User: How can a small helical binder hold a surface where greasy and aromatic side chains lie among charged ones? The target is a bacterial RNA polymerase alpha chain domain protein from Aneurinibacillus, and the minibinder has 64 residues.

Target: MEVDTKELLIELEAIRSVLTKKFGEGILVDIELEKRIVRKNKYVQEGLDKYAKTINVEDIGLPSRIRNRLKRKGIETVYELVKMTEHEFYSIPNFGDKAVVEVNDILKTYGLSLSFVGVFEQEELPL

Starting binder: SRERFRRRILRFAAKLDRLMEKARRKYSPEEVEQIKEALKFNIEQLRPYLTEEEYEKAMRKLSQ

Structure prediction before any mutation:
């Protein structure tokens, strides 16, 4: 489904209105600062994506069972691996919370992490 | 743990020269700089887990 620009603008204006009512008009200056942060984060994310595309999943030292399952699903680059949704990842047979930790631990030795895992959750998942 | 996390960052820094060489073969100099900035951003997110010396060493490698 393509995003309708008019609908997106309406949604963003509604969010802006709610934030202004809750935090006062000083929030509008903060919104302009946040736009700069979002644009910088996009540039940075594009850089991480390019970097991840240079690394083959077979080259990062994953256990053979995990590597073979990823290969069968057609995951070849680390980029494809880090961009898997949570649903896609857990849909792989025998992939559960332990696989998330194992894969993410290896990705961190390349300066990367699974996109669906938050920064604080990257240390260790609850068991 | 914080110690395990810190060791992973150090391993990443140790591999960096080889990883950036692969990037240089595939991407333009401008794109390589974007990659370096992105990796610095990730290291900044992990700064509370690093000593000043470890942080500076990792950042120095990304400036090469």
């Amino acid at each position: 489904m393509e995003v309708d620009t008019k609908e997106l603008l309406i949604e963003l204006e509604a969010i802006r209105s709610v934030l202004t009512k809750k935090f006062g008009e000083g929030i509008l200056v903060d919104i302009e600062l946040e736009k700069r942060i979002v644009r910088k984060n996009k540039y940075v994310q594009e850089g991480l994506d390019k970097y991840a595309k240079t690394i083959n999943v077979e080259d990062i030292g994953l256990p053979s069972r995990i590597r073979n399952r990823l290969k069968r699903k057609g995951i070849e680059t680390v980029y494809e691996l880090v961009k898997m949704t949570e649903h896609e990842f857990y849909s792989i047979p025998n992939f559960g919370d332990k696989a998330v930790v194992e894969v993410n631990d290896i990705l961190k030795t390349y300066g990367l992490s699974l996109s669906f895992v938050g920064v604080f959750e990257q240390e260790e998942l609850p068991l | 743990s914080r110690e395990r996390f810190r060791r992973r960052i150090l391993r990443f820094a140790a591999k960096l020269d080889r990883l950036m060489e692969k990037a240089r073969r595939k991407y333009s100099p401008e794109e390589v700089e974007q990659i370096k900035e992105a990796l610095k951003f990730n290291i900044e997110q992990l700064r509370p887990y690093l000593t000043e010396e470890e942080y500076e060493k990792a950042m120095r490698k990304l400036s090469q």

Advisor: It has to cover nonpolar surface while leaving charged groups with water or a suitable partner. All structures and outcomes here are computed predictions, with nothing measured at the bench. Each mutant of the binder is compared with the parent, the best design so far.

User: What happens with F to Y at position 5 and A to V at position 38?

Advisor: The pair is predicted to be very damaging. In the parent, F5 on the first helix touches target Q122, while A38 on the second lies against target V44, G47 and L48. The mutant has no reliable placement. Branched valine may crowd the target helix, but neither change is tested alone.

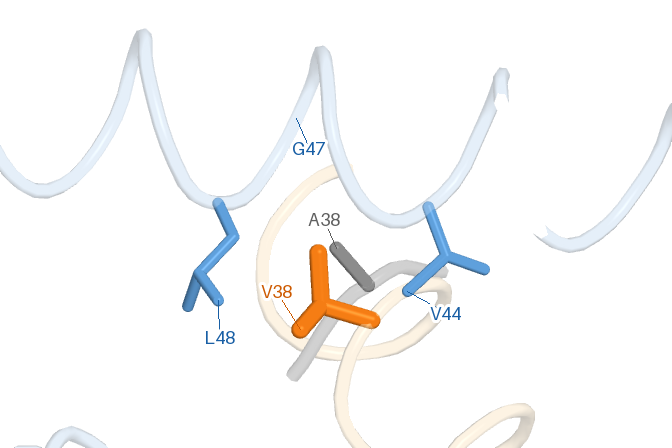
A to V at position 38, with the old side chain gray, the new one orange, and target V44, G47 and L48 blue. Each close-up shows one of several predicted models, with close polar atoms joined by dashes; the text counts only contacts that most of the models share.

User: And Q to A at position 34?

Advisor: This mutant is far inferior by the score. Binder Q34, on the second helix, lies over target G47 and hydrogen bonds to E46, K50 and the Y43 backbone. Alanine's methyl cannot make those bonds, which probably explains why no convincing complex emerges.

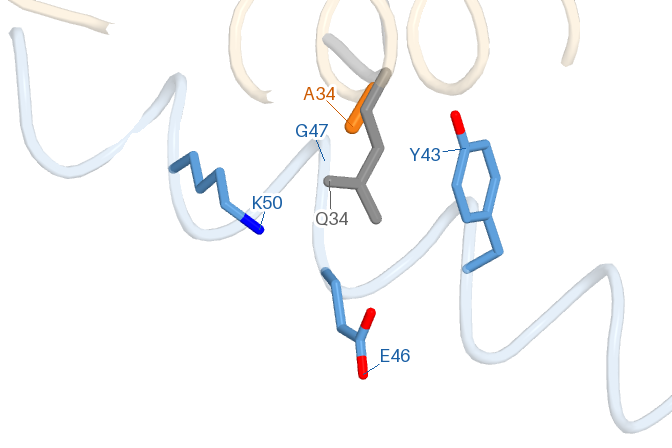
Q to A at position 34, overlaid on the parent's pose, with target Y43, E46, G47 and K50.

User: What about R to E at position 4 with Y to F at position 49?

Advisor: These are predicted to be tolerated, with no real gain, so the parent stays. Position 4 loses its glancing contact with target D105 and E123, while F49 gains one with target P126. Binder R8 also loses its salt bridge to target D105, so gains and losses may cancel.

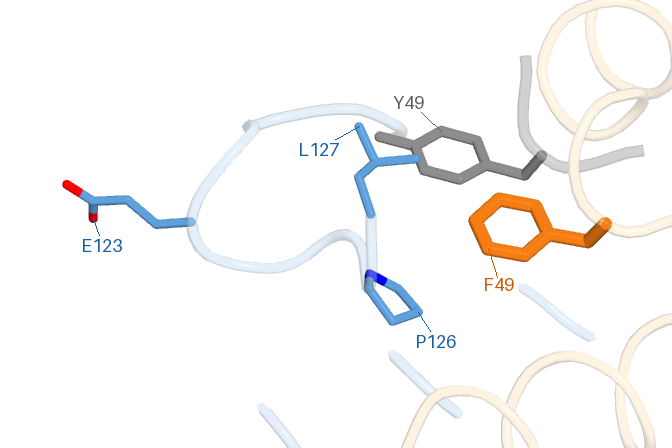
Y to F at position 49, with target E123, P126 and L127.

User: How does K to Y at position 15 fare?

Advisor: It is inferior by the score. On the binder's first helix, K15 hydrogen bonds to target T109 and rests against Y110. A rigid ring may be unable to copy that flexible reach, though the mutant's placement is uncertain.

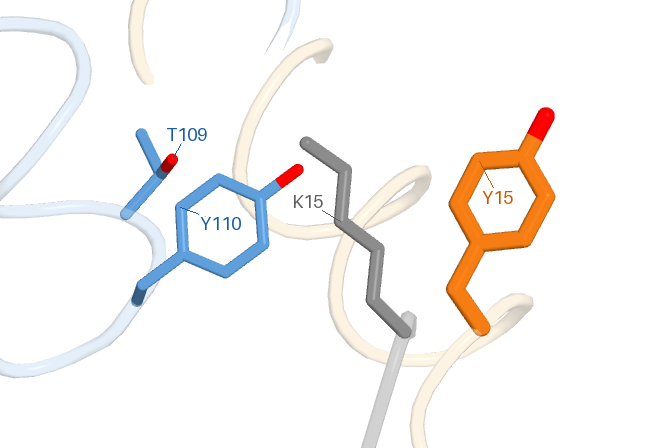
K to Y at position 15, with target T109 and Y110.

User: What of Y to Q at position 27 and E to I at position 37?

Advisor: Together they are predicted to be damaging. Y27, in the binder's loop, touches target K50 and T54 and hydrogen bonds to the K50 backbone. Binder E37 pairs with target K40 and touches Y43. Losing either the ring or the charge could matter, and no dependable structure distinguishes them.

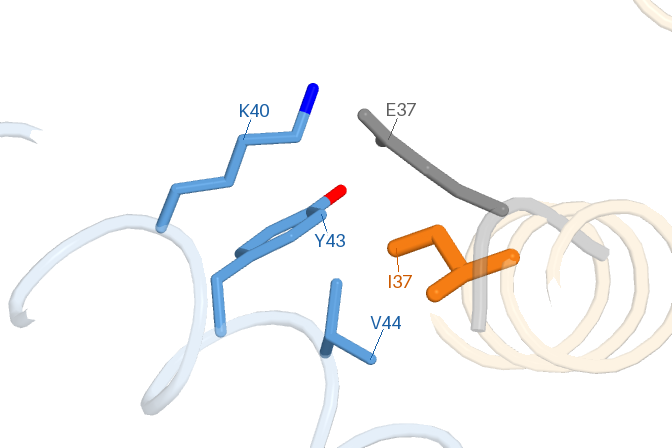
E to I at position 37, overlaid on the parent's pose, with target K40, Y43 and V44.

User: And K to N at position 22?

Advisor: This change is predicted to be advantageous, and the mutant becomes the parent. K22 on the binder's first helix only grazes target T54 and D59, and asparagine has no consistent partner here. The contacts do not explain the gain.

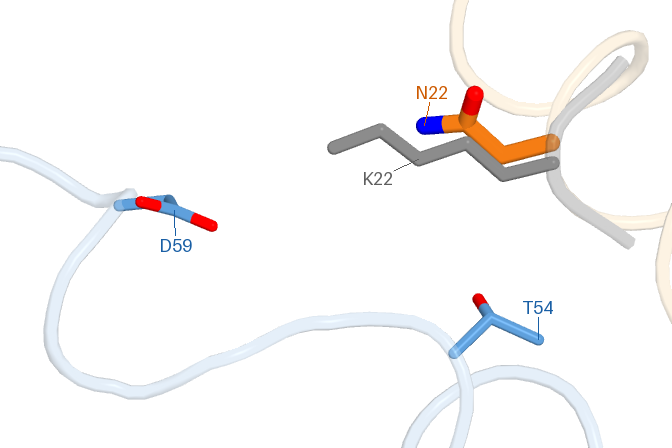
K to N at position 22, with target T54 and D59.

User: What does E to R at position 31 do?

Advisor: By the score, it is far inferior. E31 on the binder's second helix forms a salt bridge with target K50. Arginine would put two positive charges together, a plausible reason that the mutant cannot be placed reliably.

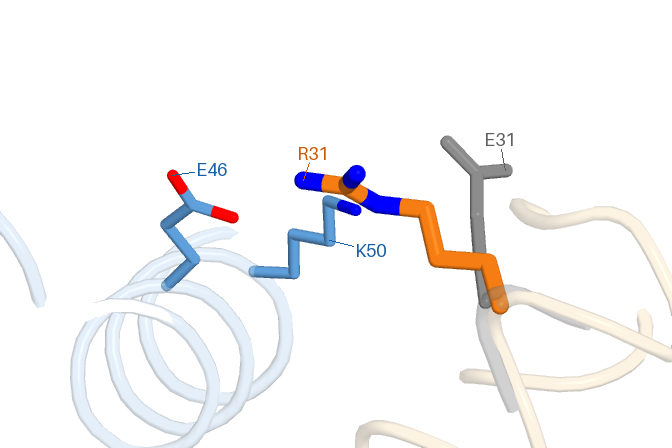
E to R at position 31, overlaid on the parent's pose, with target E46 and K50.

User: And Q to E at position 34?

Advisor: That is predicted to be severely damaging, and the binding arrangement becomes unclear. Glutamate keeps glutamine's shape but cannot donate hydrogen bonds to target E46 or the Y43 backbone. Its charge may also repel E46.

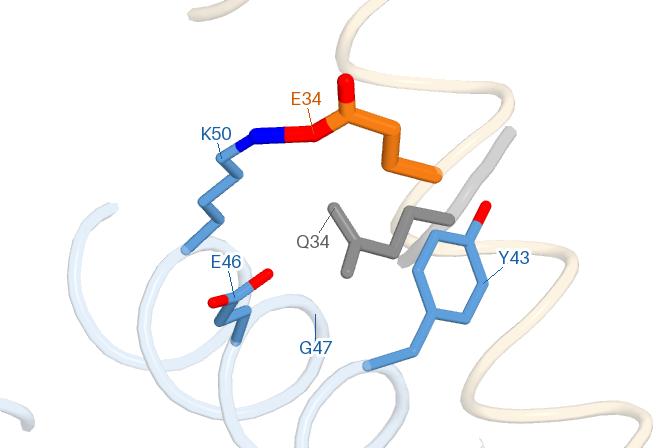
Q to E at position 34, with target Y43, E46, G47 and K50.

User: What about Q to K at position 34, N to Q at position 42 and L to F at position 46?

Advisor: The mutant is superior by the score, and all three changes carry forward. Binder K34 trades glutamine's hydrogen bonds for a salt bridge with target E46, still touching Y43. Binder Q42 keeps asparagine's contact with target L48 and its bond to the G111 backbone. Binder F46 reaches target G111 and V119 as well as F120, which leucine already touches. Elsewhere, binder R4 gains a salt bridge with target D105. Charge pairing and broader packing may both help, but no single change can take the credit.

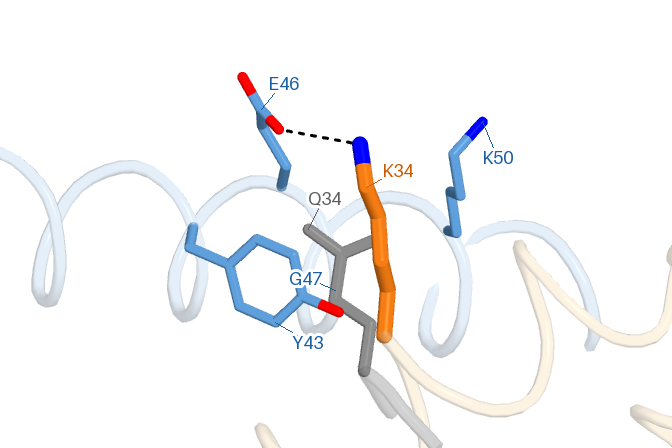
Q to K at position 34, with target Y43, E46, G47 and K50.

User: How about R to F at position 4, N to Y at position 22 and F to Y at position 46?

Advisor: This set is predicted to be very damaging, and gives no trustworthy complex. It removes the charge that pairs with target D105, enlarges a residue without steady contacts, and adds a hydroxyl where binder F46 meets target G111, V119 and F120. Any of these could contribute.

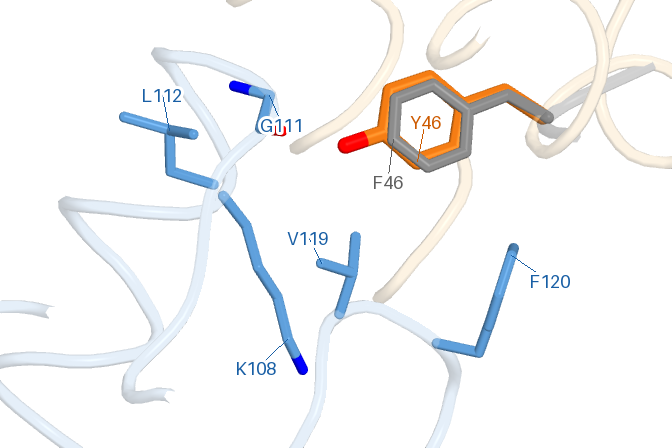
F to Y at position 46, overlaid on the parent's pose, with target G111, V119 and F120.

User: And E to Y at position 37 with Q to F at position 42?

Advisor: The result is far inferior by the score. Binder E37 leans on target Y43, while binder Q42 touches target L48 and bonds to the G111 backbone. Phenylalanine cannot supply that bond, and either ring might crowd the interface, but the mutant's geometry is unresolved.

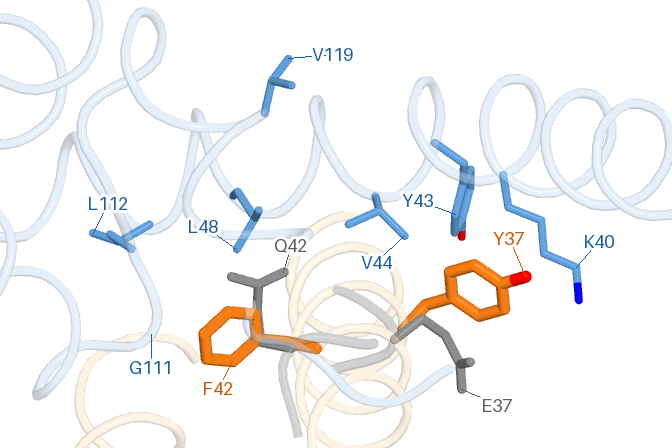
Q to F at position 42 and E to Y at position 37, with target K40, Y43, L48 and G111.

User: What follows from F to L at position 12?

Advisor: It is predicted to be highly damaging. F12 on the binder's first helix spans target T109, Y110 and G111, whereas leucine reaches only Y110. Binder R4 and R8 also lose contacts with target D105, and binder F5 with target K108. The broad ring seems to seat this whole stretch of helix.

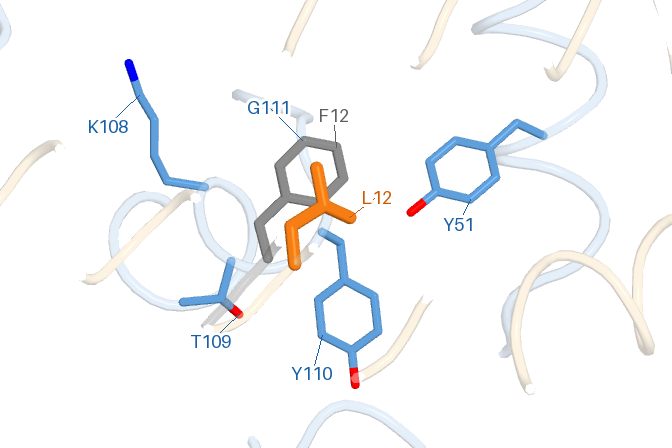
F to L at position 12, with target T109, Y110 and G111.

User: What about R to Y at position 18 and A to L at position 38?

Advisor: This mutant is far inferior by the score, with no settled placement. Binder R18 has no regular partner, but A38 sits close against target V44, G47 and L48. Crowding by leucine would fit the earlier valine result, although both come with a second change.

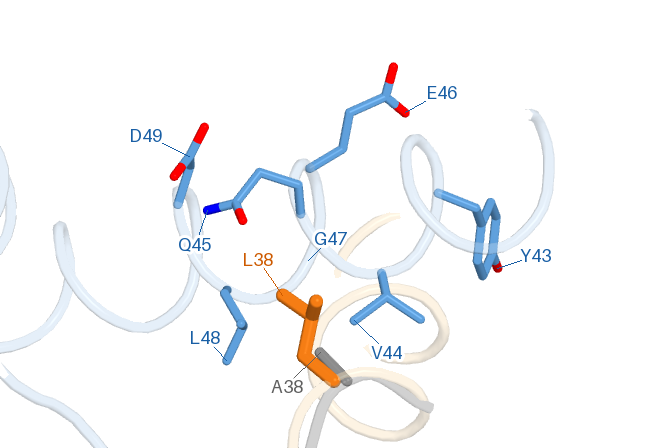
A to L at position 38, overlaid on the parent's pose, with target V44, G47 and L48.

User: And F to W at position 5, F to M at position 12 and K to R at position 34?

Advisor: The combination is predicted to be damaging. Binder W5 keeps target K108 and bonds to the E124 backbone, but gives up V119 and F120. Binder M12 retains target T109 and Y110, adding a backbone hydrogen bond, but loses G111. Binder R34 keeps the bridge to target E46 and adds bonds to Y43. The new polar contacts may not repay the lost packing.

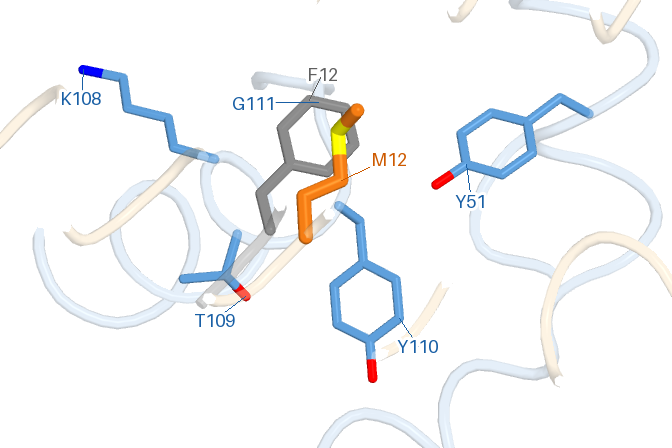
F to M at position 12, with target T109, Y110 and G111.

User: How does E to Q at position 31 do?

Advisor: It is far inferior by the score, and its docking is uncertain. Glutamine is similar in size but cannot form the salt bridge with target K50. Alongside the arginine result, this suggests that negative charge matters here.

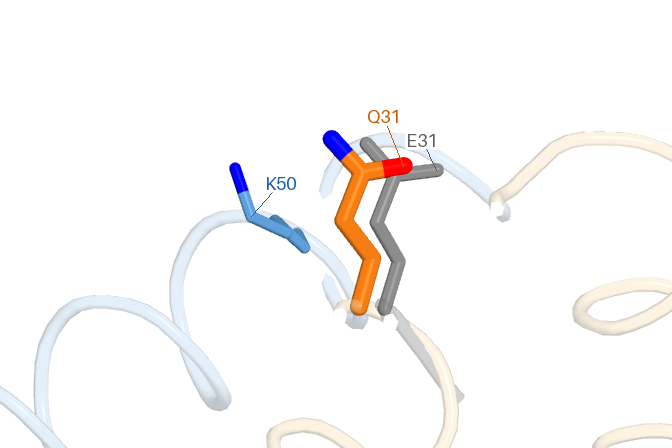
E to Q at position 31, with target K50.

User: What of K to M at position 26 and F to M at position 46?

Advisor: The pair is predicted to be advantageous and makes the new parent. Binder M26, on the first helix, touches target T54 as lysine does, while binder M46 keeps target F120 but loses G111 and V119. An uncharged chain may suit position 26, but the contacts offer no clear explanation.

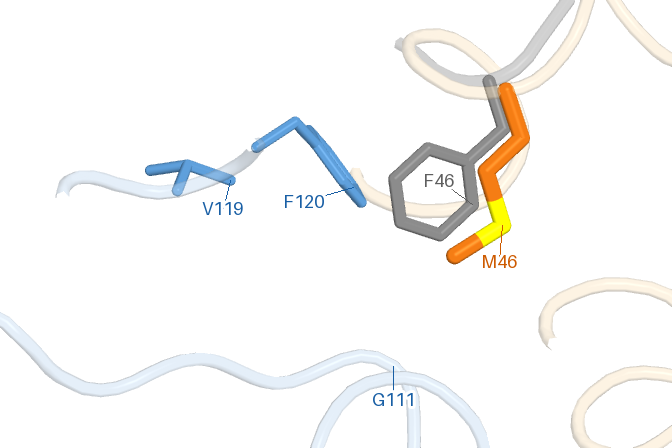
F to M at position 46, with target G111, V119 and F120.

User: And K to Y at position 15 with Y to M at position 49?

Advisor: These are predicted to be strongly damaging, leaving no credible bound arrangement. Binder K15 bonds to both the side chain and backbone of target T109, whereas binder Y49 has no lasting contact. Suspicion falls on position 15, where tyrosine alone is already unfavorable.

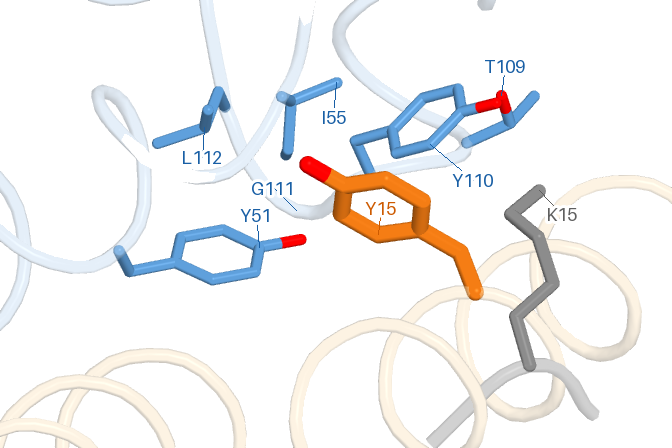
K to Y at position 15, overlaid on the parent's pose, with target T109 and Y110.

User: What about K to Q at position 34 and A to G at position 38?

Advisor: The mutant is superior by the score, and both changes are kept. Binder Q34 exchanges lysine's salt bridge for hydrogen bonds to target E46, K50 and the Y43 backbone. Binder G38 only brushes target V44 and L48, while binder I35 gains contact with target G47. Removing the methyl may let the helices settle closer, though that change is not isolated. Binder E31 loses its salt bridge with target K50, so that bridge may not be the whole reason glutamate is favored.

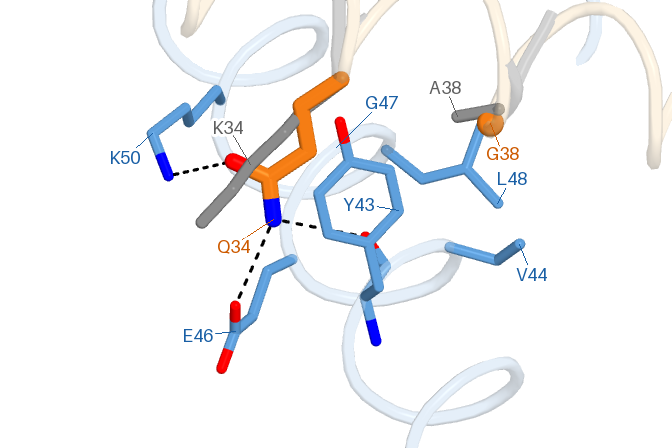
K to Q at position 34 and A to G at position 38, with target Y43, V44, E46, G47, L48 and K50.

User: Which design is best overall?

Advisor: That latest mutant, which is far superior to the start by the score and has a confidently predicted interface. It carries N22, M26, G38, Q42 and M46, with the original Q34 restored.

Final binder: SRERFRRRILRFAAKLDRLMENARRMYSPEEVEQIKEGLKFQIEQMRPYLTEEEYEKAMRKLSQ

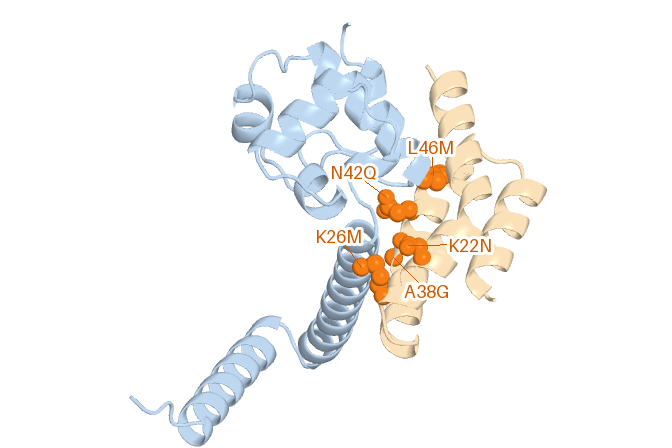
The final complex, with the target pale blue, the binder pale orange, and side chains that differ from the start as orange spheres.

User: So what does this target want from a binder?

Advisor: On the binder's first helix, the predictions favor a broad ring, F12, over target T109 to G111, and a flexible hydrogen bond donor, K15, beside target T109. Binder R4 and R8 offer positive charges to target D105, while binder L19, I35 and L39 cover target Y51 with nonpolar chains.

On the second helix, they favor glutamate at 31 near target K50, and glutamine at 34 to both donate and accept hydrogen bonds. Evidence from combined changes also allows lysine at 34 and points to a very small residue at 38, an amide at 42 for the target G111 backbone, and a nonpolar chain at 46.

They disfavor leucine at 12, tyrosine at 15, loss of the acid at 31, and alanine or glutamate at 34. Less certainly, they argue against bulk at 38 or a ring at 42.